# Mutating an antibody against a GYD domain-containing protein

The surface covered by this antibody Fv was a mostly helical patch of an archaeal GYD domain-containing protein, where lysines and acidic residues lay among small polar and hydrophobic side chains.

Target sequence: MKCETQTQNVGIYGIYGTHTTEACPLFNEENRKLLLEVASTFENDASKKGIKVISMYHSGLEHTFEWIVEAPGAHAIQDLMVQTKVAKFNSTKIVPLRTTQDVVEYCQSIE

Starting antibody: VH: QVQLLESGAELARPGASVKLSCKASGYTSTNGQFQWVRQRPGQGLEWIGAINPKYGVTRYSQKFKGKATLTADTSSSTASMQLSSLASEDSAVYYCAREEGVDDYWGQGTSVTVSS VL: DIQMTQSPSSLSASLGGKVTITCKANQDITKSVAWYQHKPGKGPRLLIYYASNLKSGISSRFSGSGSGRDYSFSISNLEPEDAATYYCLQEYDSVYTFGGGTKLEIK

Predicted complex (target, then binder):
């Protein structure tokens, strides 16, 4: 893990979103336009907050998405979701994650 | 290492158009953007607009809508800005930049002079 | 377009001193602010992003802070090379906006 002179909770986070059928970009023109703009600008906007996008996946049948990022903390992610307006039509969760290796190392330190 | 090559200085008459170009080389991201900024003599920086070459999406400050037209060549990582209906107020140094995340790469500026 | 009101428009300071420059947005911009240095004959140089993050390779003498609509940028231990014009840039909206700039002179 590369230290960037910050003392906050730099780490891996899952961003999990869901939207209603009425808000879905497949059926909602305004949110479709927003999604297309997000697709073209999101990684640039994220990096300007110290957020590195690891992966971005969507499940259209479930009206959900899963984005995995590395970020300096949850607040930077929240600012990004508000700035990009993804939070306008999605309920989002920001979940701190650890790698399996991190979990193993922690477990080995017990006892 | 990203390098920017800007087109050369322009001298134009009022009412004419000019086209400035900005070529980036050495970048590794396909989702970076080009942006354009100007500085008139004795004034501060003004943001003109940006283009994402991958998607062709353009954005313009309100002041430059109808004045500036941004295009990008999808094969050569070259952005161009056409300035139309030139007036003396458009005499300025114009900068392009390529953004790759938080890494930004700026040109040295291209002078445009509009005189009668 | 979002407006950024930067102050002061110019200032003079002594070597080794400290200066602070402010920008106020006309709406909440959620720390989507960058600070740039611009010297004649060169392109702008990014110093601070996301209101307070120091760009890699930039001296820790530069710092930024703020939230909501109000943002500050400071330079400590002023050096001769710090003489330049400094700008805030909001990057919250799809259309970016510079502040009016602050010309810093070193005595």
């Amino acid at each position: 893990m590369k230290c960037e002179t910050q003392t906050q909770n730099v780490g891996i986070y899952g961003i999990y979103g869901t939207h209603t059928t009425e808000a879905c970009p497949l059926f909602n023109e305004e949110n479709r336009k927003l999604l297309l703009e997000v697709a073209s600008t999101f990684e640039n906007d994220a990096s300007k907050k110290g957020i590195k996008v690891i992966s971005m996946y969507h499940s259209g049948l479930e009206h959900t998405f899963e984005w995995i990022v590395e970020a300096p903390g949850a607040h930077a992610i929240q600012d990004l979701m508000v700035q990009t307006k993804v939070a306008k039509f999605n309920s989002t969760k920001i979940v701190p994650l650890r790698t399996t290796q991190d979990v193993v190392e922690y477990c080995q330190s017990i006892e | 290492q990203v390098q920017l090559l800007e087109s050369g200085a322009e001298l134009a008459r009022p009412g004419a158009s000019v086209k400035l170009s900005c070529k980036a080389s050495g970048y590794t991201s396909t989702n970076g953007q080009f942006q354009w900024v100007r500085q008139r003599p004795g004034q501060g920086l003004e943001w003109i607009g940006a283009i994402n070459p991958k998607y062709g999406v353009t954005r313009y400050s309100q002041k430059f809508k109808g004045k500036a037209t941004l295009t990008a060549d999808t094969s050569s990582s070259t952005a161009s800005m056409q300035l139309s209906s030139l007036a003396s107020e458009d005499s300025a140094v114009y900068y392009c930049a390529r953004e790759e995340g938080v890494d930004d790469y700026w040109g040295q500026g291209t002078s445009v002079t509009v005189s009668s | 377009d979002i407006q950024m009101t930067q102050s002061p428009s110019s200032l003079s300071a002594s070597l080794g001193g400290k200066v602070t420059i402010t920008c106020k947005a006309n709406q909440d911009i959620t720390k989507s602010v960058a600070w740039y240095q611009h010297k004649p004959g060169k392109g702008p140089r990014l110093l601070i992003y996301y209101a307070s993050n120091l760009k890699s390779g930039i001296s820790s003498r530069f710092s930024g802070s703020g939230s909501g609509r109000d943002y500050s940028f400071s330079i400590s231990n002023l050096e001769p090379e710090d003489a330049a014009t400094y700008y805030c840039l909001q990057e919250y909206d799809s259309v970016y906006t510079f502040g009016g700039g602050t010309k810093l002179e070193i005595k």

All structures and changes in binding described here were computed, not measured. Numbering is sequential along each chain, and antibody residues are marked heavy or light. Initially, the heavy chain lay along target Ala39 to Lys48, while the light chain covered target Lys48, Lys49, Ala76, Asp79 and Gln83. Each variant was made from the running best and compared with it.

## Heavy Gln33→His

Predicted engagement of the target by the heavy Gln33→His variant persisted essentially unchanged. In CDR-H1, the glutamine had only grazed target Asn44 and Lys48, whereas histidine rested against Asn44. The closer contact brought no evident benefit, and glutamine stayed.

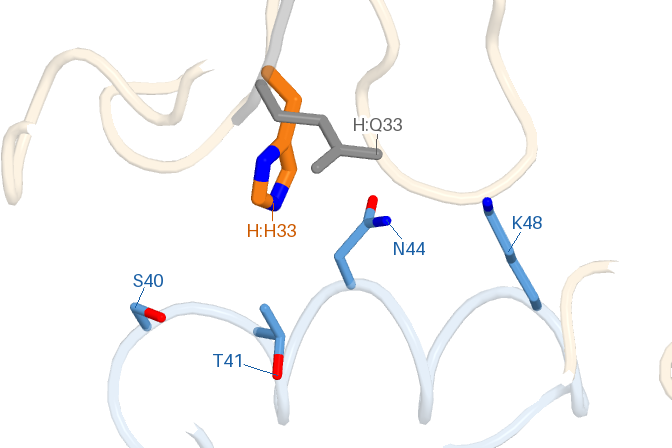
Heavy Gln33→His, with the old side chain in gray, the new one in orange, and target Ser40, Thr41, Asn44 and Lys48 in blue. In every panel, a dashed line is a polar contact in that particular model; a bond that most other predictions lack is treated as absent in the text.

## Light Tyr50→Phe and Asn53→Leu

In summary, light Tyr50→Phe with Asn53→Leu was a large predicted setback. In CDR-L2, light Tyr50 had lain against target Lys49, Ala76 and Asp79 and hydrogen-bonded to Asp79, while light Asn53 had made no lasting contact. The variant could not be placed reliably on the target and was discarded. Losing the tyrosine hydroxyl may have mattered, but the leucine could also have been responsible.

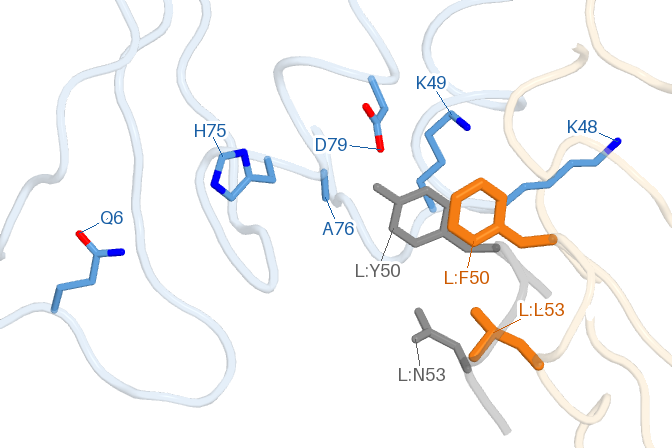
Light Tyr50→Phe and Asn53→Leu, with target Lys48, Lys49, Ala76 and Asp79.

## Light Ser32→Gln and Glu91→Val

Once light Ser32→Gln and Glu91→Val were made, the modelled interaction was severely undermined. Light Ser32 in CDR-L1 had hydrogen-bonded to target Lys49 and Gln83, and light Glu91 in CDR-L3 had formed a salt bridge with target Lys48. No trustworthy pose emerged, and the pair was dropped. Valine cannot balance a lysine's charge, and glutamine may have crowded the serine's site.

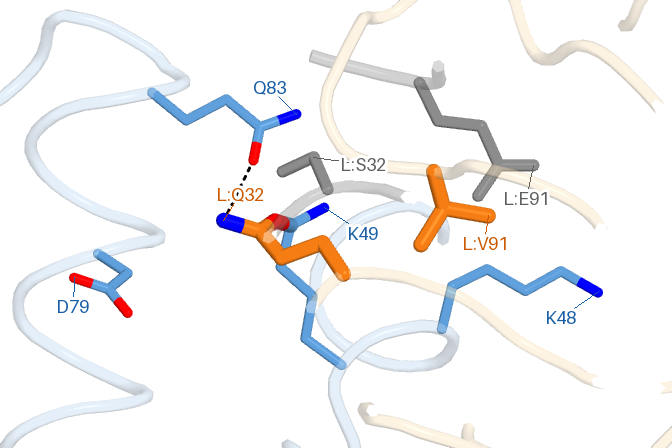
Light Ser32→Gln and Glu91→Val, with target Lys48, Lys49, Asp79 and Gln83.

## Light Lys55→Gln

The light Lys55→Gln variant showed better predicted binding and became the running best. Neither side chain at this CDR-L2 position touched the target consistently. Elsewhere, heavy Asn52, Val57 and Arg59 gained packing against target Ser40, Leu36 and Thr41, respectively. Light Thr30 left target Asp79, and light Ser32 lost its hydrogen bonds.

Direct contact therefore did not explain the gain. Removing a positive charge may have eased the approach to a lysine-bearing surface.

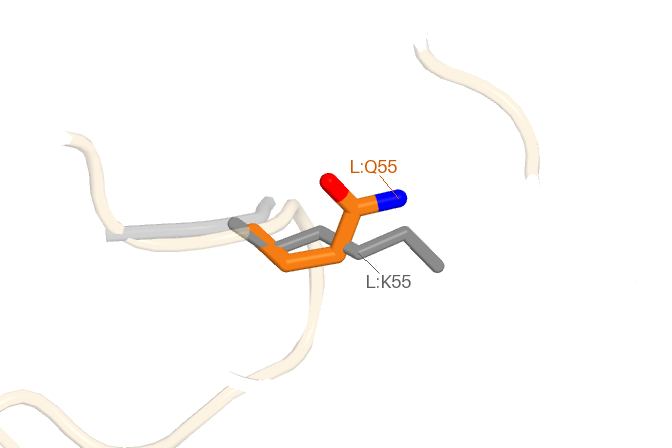
Light Lys55→Gln, with the old binder laid onto the new pose and no target residue near enough to draw.

## Heavy Val57→Leu and Arg59→Ser

Computed engagement by the heavy Val57→Leu and Arg59→Ser variant waned. In CDR-H2, leucine kept the valine's contacts with target Leu36 and Ser40 and added Ala39, but serine lost the arginine's packing against target Thr41. Shortening the arginine may have outweighed the added contacts, including some on the light chain. Neither mutation was kept.

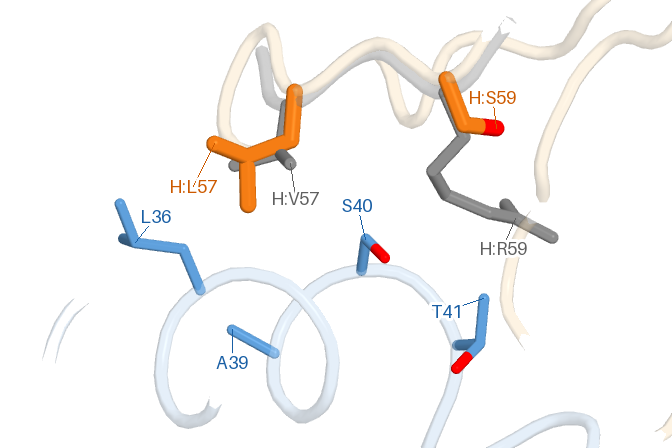
Heavy Val57→Leu and Arg59→Ser, with target Leu36, Ala39, Ser40 and Thr41.

## Heavy Asn31→Tyr and light Ser32→Trp

The prediction for heavy Asn31→Tyr with light Ser32→Trp was a setback. In CDR-H1, tyrosine still touched target Glu43 but lacked the asparagine's hydrogen bond to it. Tryptophan spread across target Asp45, Lys48, Lys49 and Gln83, where serine had made only glancing contact.

Meanwhile, heavy Val102 lost its packing with target Ser47, light Tyr50 its packing with target Lys49, and light Glu91 its backbone hydrogen bond to target Gln83. The added bulk may have displaced useful neighbours, and the variant was set aside.

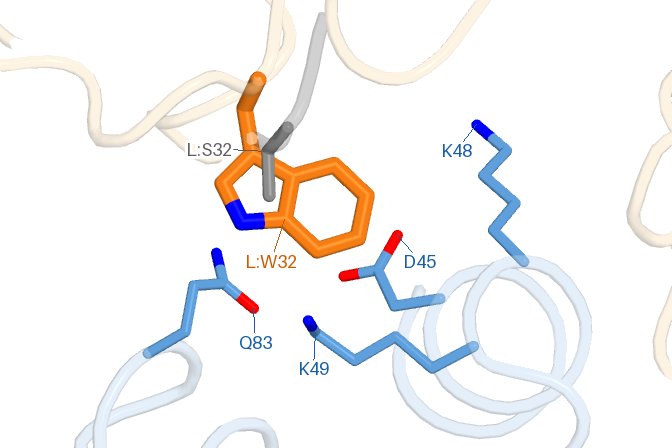
Light Ser32→Trp, with target Asp45, Lys48, Lys49 and Gln83.

## Heavy Gln33→Asn and light Tyr49→Gln

Once heavy Gln33→Asn and light Tyr49→Gln were made, the predicted interaction was strengthened, and both were carried forward. Heavy Gln33 had only brushed target Ser40 and Asn44, but asparagine hydrogen-bonded to the Ser40 backbone. At light framework position 49, both side chains lay against target Lys48. The shorter amide at heavy 33 plausibly suited the backbone's geometry, although its effect was not isolated.

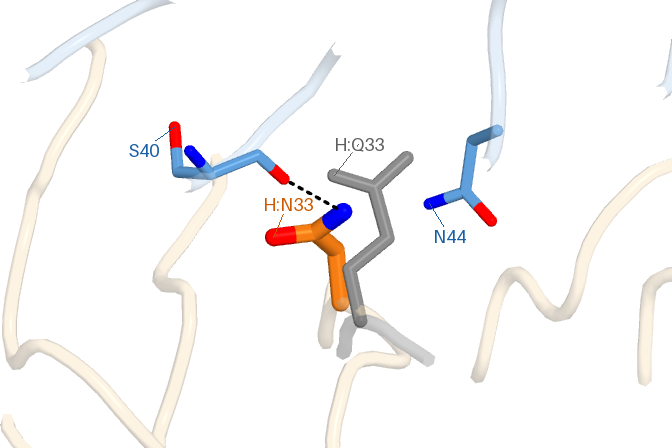
Heavy Gln33→Asn, with target Ser40 and Asn44.

## Light Glu91→Asn and Tyr96→Trp

The light Glu91→Asn and Tyr96→Trp variant showed poorer modelled binding and was not kept. Both new CDR-L3 side chains touched target Lys48, but the glutamate's salt bridge and the tyrosine's hydrogen bond to it were gone. Light Ser32 regained hydrogen bonds, while heavy Val57 and Arg59 lost packing. A lysine's charged tip favors oxygen partners, which simple packing probably could not replace.

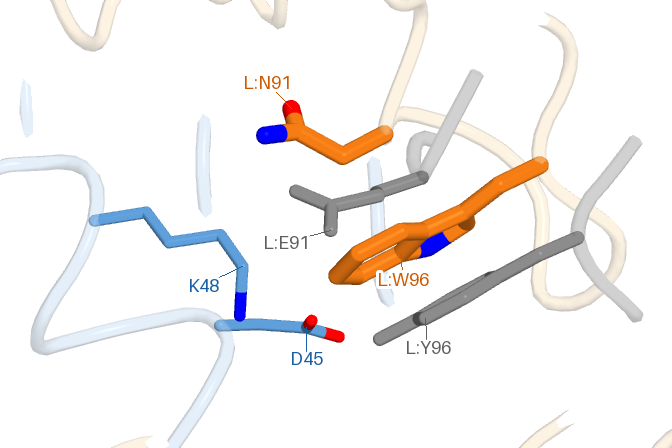
Light Glu91→Asn and Tyr96→Trp, with target Asp45 and Lys48.

## Heavy Gly32→Ser and light Asp93→Trp

Predicted engagement by the heavy Gly32→Ser and light Asp93→Trp variant weakened, so both were dropped. The CDR-H1 serine skimmed target Asn44, where glycine had made no stable contact. In CDR-L3, tryptophan traded the aspartate's salt bridge with target Lys85 for packing across target Leu34, Glu37, Val38, Thr84 and Lys85. The cost may have come from losing either the charge pair or glycine's backbone freedom.

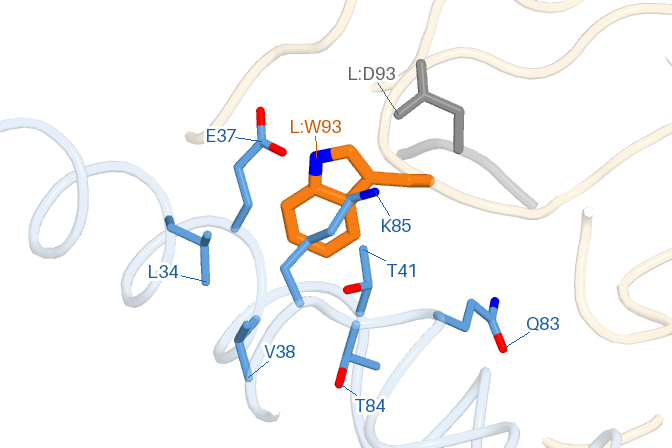
Light Asp93→Trp, with target Leu34, Glu37, Val38, Thr84 and Lys85.

## Heavy Asn31→Asp and light Thr30→Ser

Heavy Asn31→Asp with light Thr30→Ser amounted to a neutral change in predicted binding. Aspartate replaced a hydrogen bond to target Glu43 with a nearby like charge. In CDR-L1, serine remained as peripheral as threonine, grazing target Lys49 and now Asp79. The contacts did not explain why the repulsion was tolerated, and the running best stood.

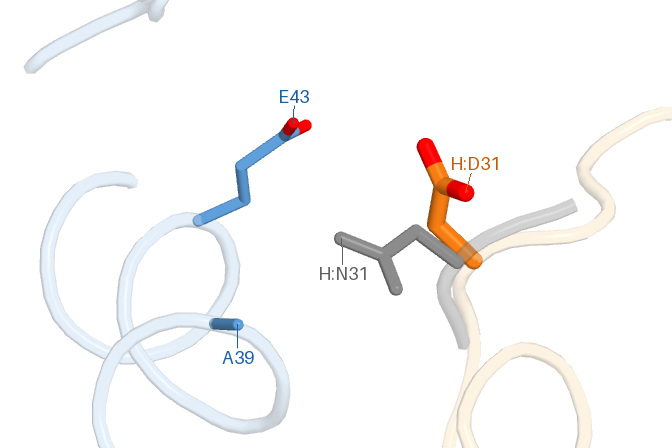
Heavy Asn31→Asp, with target Ala39 and Glu43.

## Light Tyr50→Trp

With light Tyr50→Trp in place, the computed interaction was greatly undermined. The tyrosine had packed against target Lys48 and Lys49 and hydrogen-bonded to Lys49, whereas the variant had no dependable pose. Together with the earlier phenylalanine variant, this suggested that an aromatic ring alone was insufficient, and that tyrosine's shape and hydroxyl suited the site. Tyrosine stayed.

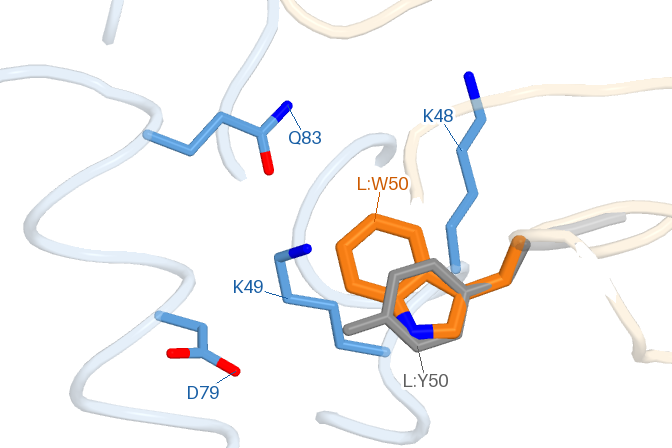
Light Tyr50→Trp laid onto the earlier design's pose, with target Lys48, Lys49, Asp79 and Gln83.

## Light Gln49→Tyr and Glu91→Asp

The light Gln49→Tyr and Glu91→Asp variant showed better predicted binding and became the running best. The restored tyrosine lay against target Lys48, as glutamine had. Aspartate preserved the glutamate's packing and salt bridge with that lysine, along with its backbone hydrogen bond to target Gln83. These unchanged contacts left the gain unexplained. A shorter acid may sacrifice less flexibility on binding, but the tyrosine could equally have contributed.

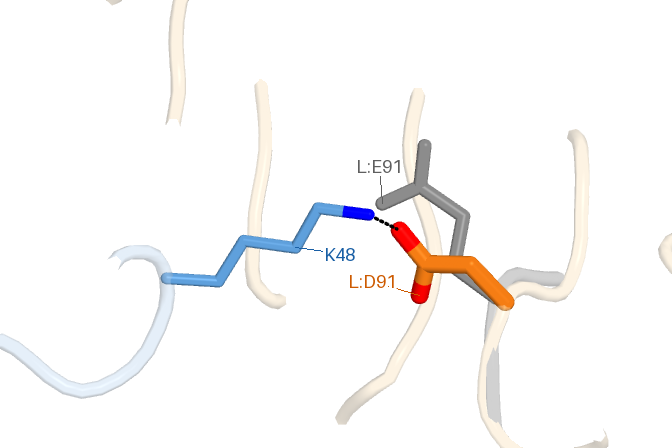
Light Glu91→Asp, with target Lys48.

## Heavy Arg59→Asn

Modelled engagement by the heavy Arg59→Asn variant waned sharply, so arginine was retained. Asparagine lost the packing against target Thr41 and scarcely reached target Glu37 and Ser40. Light Ser94 gained packing with that glutamate, but light Asp93 lost its salt bridge to target Lys85. Serine at heavy 59 had also lost the threonine contact, suggesting that arginine's reach mattered.

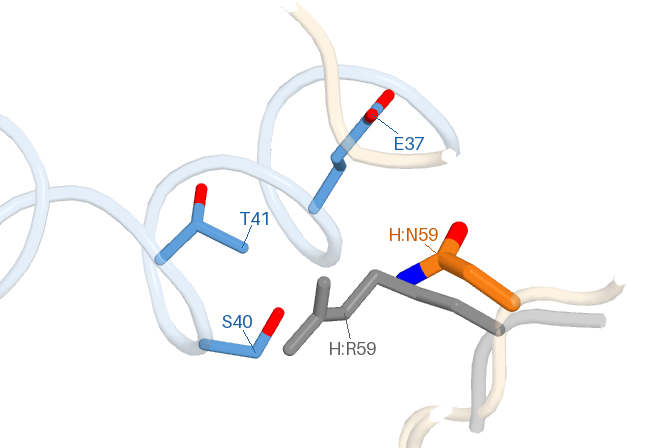
Heavy Arg59→Asn, with target Glu37, Ser40 and Thr41.

## Heavy Tyr55→Ser and light Asp91→Ser

The computed result for heavy Tyr55→Ser with light Asp91→Ser was a major setback. The CDR-H2 serine lost the tyrosine's contact with target Ala39, and the light-chain serine touched target Lys48 without a salt bridge. Heavy Asn33 and Asn52 also lost contacts with target Ser40, and heavy Val57 with target Leu36. Some light-chain contacts returned, but apparently could not compensate. The variant was discarded.

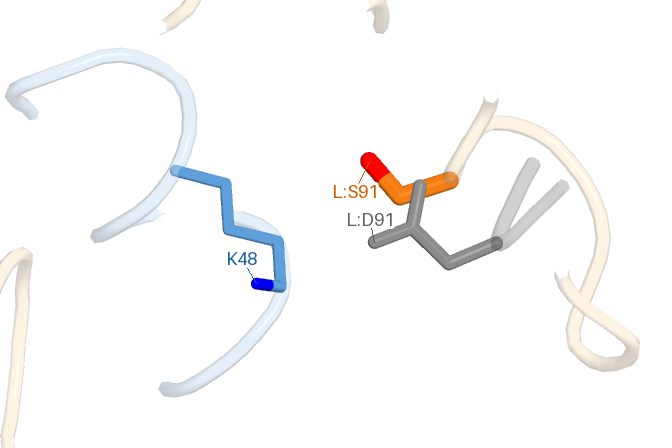
Light Asp91→Ser, with target Lys48.

## Heavy Asn33→Gln and Glu100→Gln

Once heavy Asn33→Gln and Glu100→Gln were made, the predicted interaction was undermined, and neither was kept. Heavy Gln33 lacked the bond to the target Ser40 backbone and only brushed target Thr41 and Asn44. Heavy position 100 in CDR-H3 remained in marginal contact with target Asn44. This again pointed to asparagine at heavy 33, though the lost negative charge may also have counted.

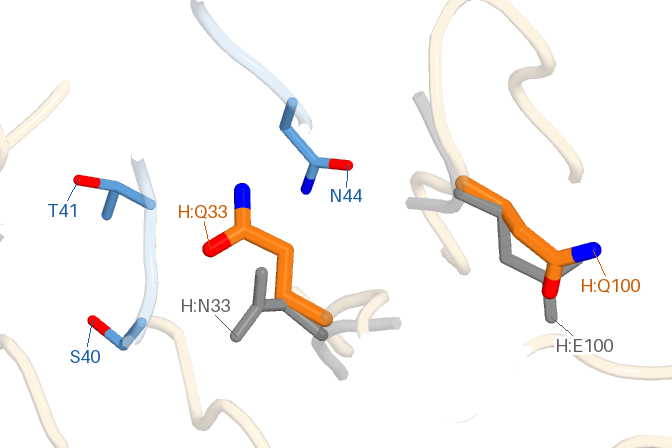
Heavy Asn33→Gln and Glu100→Gln, with target Ser40, Thr41 and Asn44.

## Heavy Glu100→Asp and Gly101→Arg

The heavy Glu100→Asp and Gly101→Arg variant showed roughly unchanged predicted binding and was not adopted. Either acid only grazed target Asn44. Arginine kept the glycine's backbone hydrogen bond to that residue and added packing against target Glu43 and Ser47. Heavy Glu99 gained a backbone bond to target Asn44, but heavy Asn31 lost its bond to target Glu43, so the changes may have cancelled.

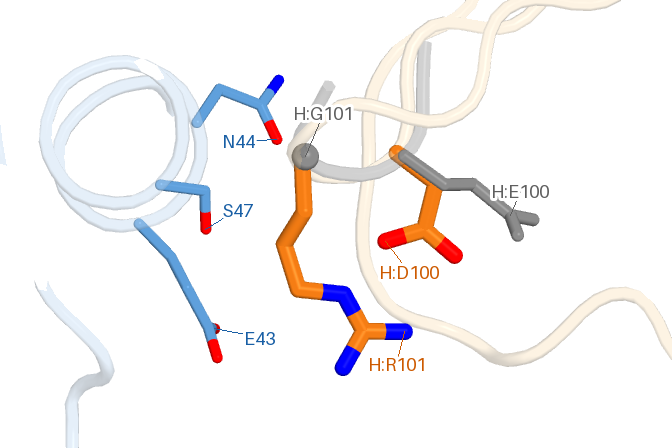
Heavy Gly101→Arg and Glu100→Asp, with target Glu43, Asn44 and Ser47.

## The overall best design

The overall best carried heavy Gln33→Asn, light Lys55→Gln and light Glu91→Asp. It was predicted to bind far better than the starting antibody, with moderate confidence in the modelled interface.

Final antibody: VH: QVQLLESGAELARPGASVKLSCKASGYTSTNGNFQWVRQRPGQGLEWIGAINPKYGVTRYSQKFKGKATLTADTSSSTASMQLSSLASEDSAVYYCAREEGVDDYWGQGTSVTVSS VL: DIQMTQSPSSLSASLGGKVTITCKANQDITKSVAWYQHKPGKGPRLLIYYASNLQSGISSRFSGSGSGRDYSFSISNLEPEDAATYYCLQDYDSVYTFGGGTKLEIK

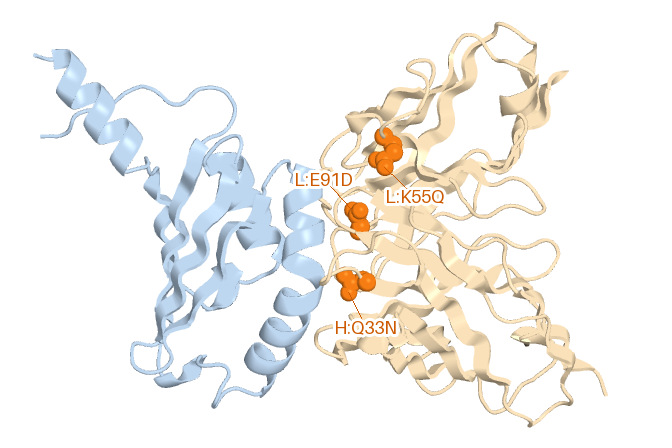
The whole final complex, with the target in pale blue, the binder in pale orange, and side chains that differ from the start as orange spheres.

## What this target wants from a binder

The predictions favored surrounding target Lys48 with acids at heavy 99 and light 91, while heavy Val102 and light Tyr49 and Tyr50 packed against it. Nearby, light Tyr92 met target Gln83, light Asp93 paired with target Lys85, and light Ser94 hydrogen-bonded to target Glu37. Away from direct contact, neutral glutamine was preferred to lysine at light 55.

Along target Leu36 to Thr41, the models favored a short amide at heavy 33 for the target Ser40 backbone and a long arginine at heavy 59. Heavy Asn52, Tyr55 and Val57 supplied the remaining packing there.

The predictions argued against removing the salt-bridging acids, replacing light Tyr50 or shortening heavy Arg59, although the evidence for the acids came from paired mutations. Every variant that introduced tryptophan fared worse, even where that residue's contacts broadened, so matched charges and well-placed polar groups appeared to suit this surface better than added aromatic bulk.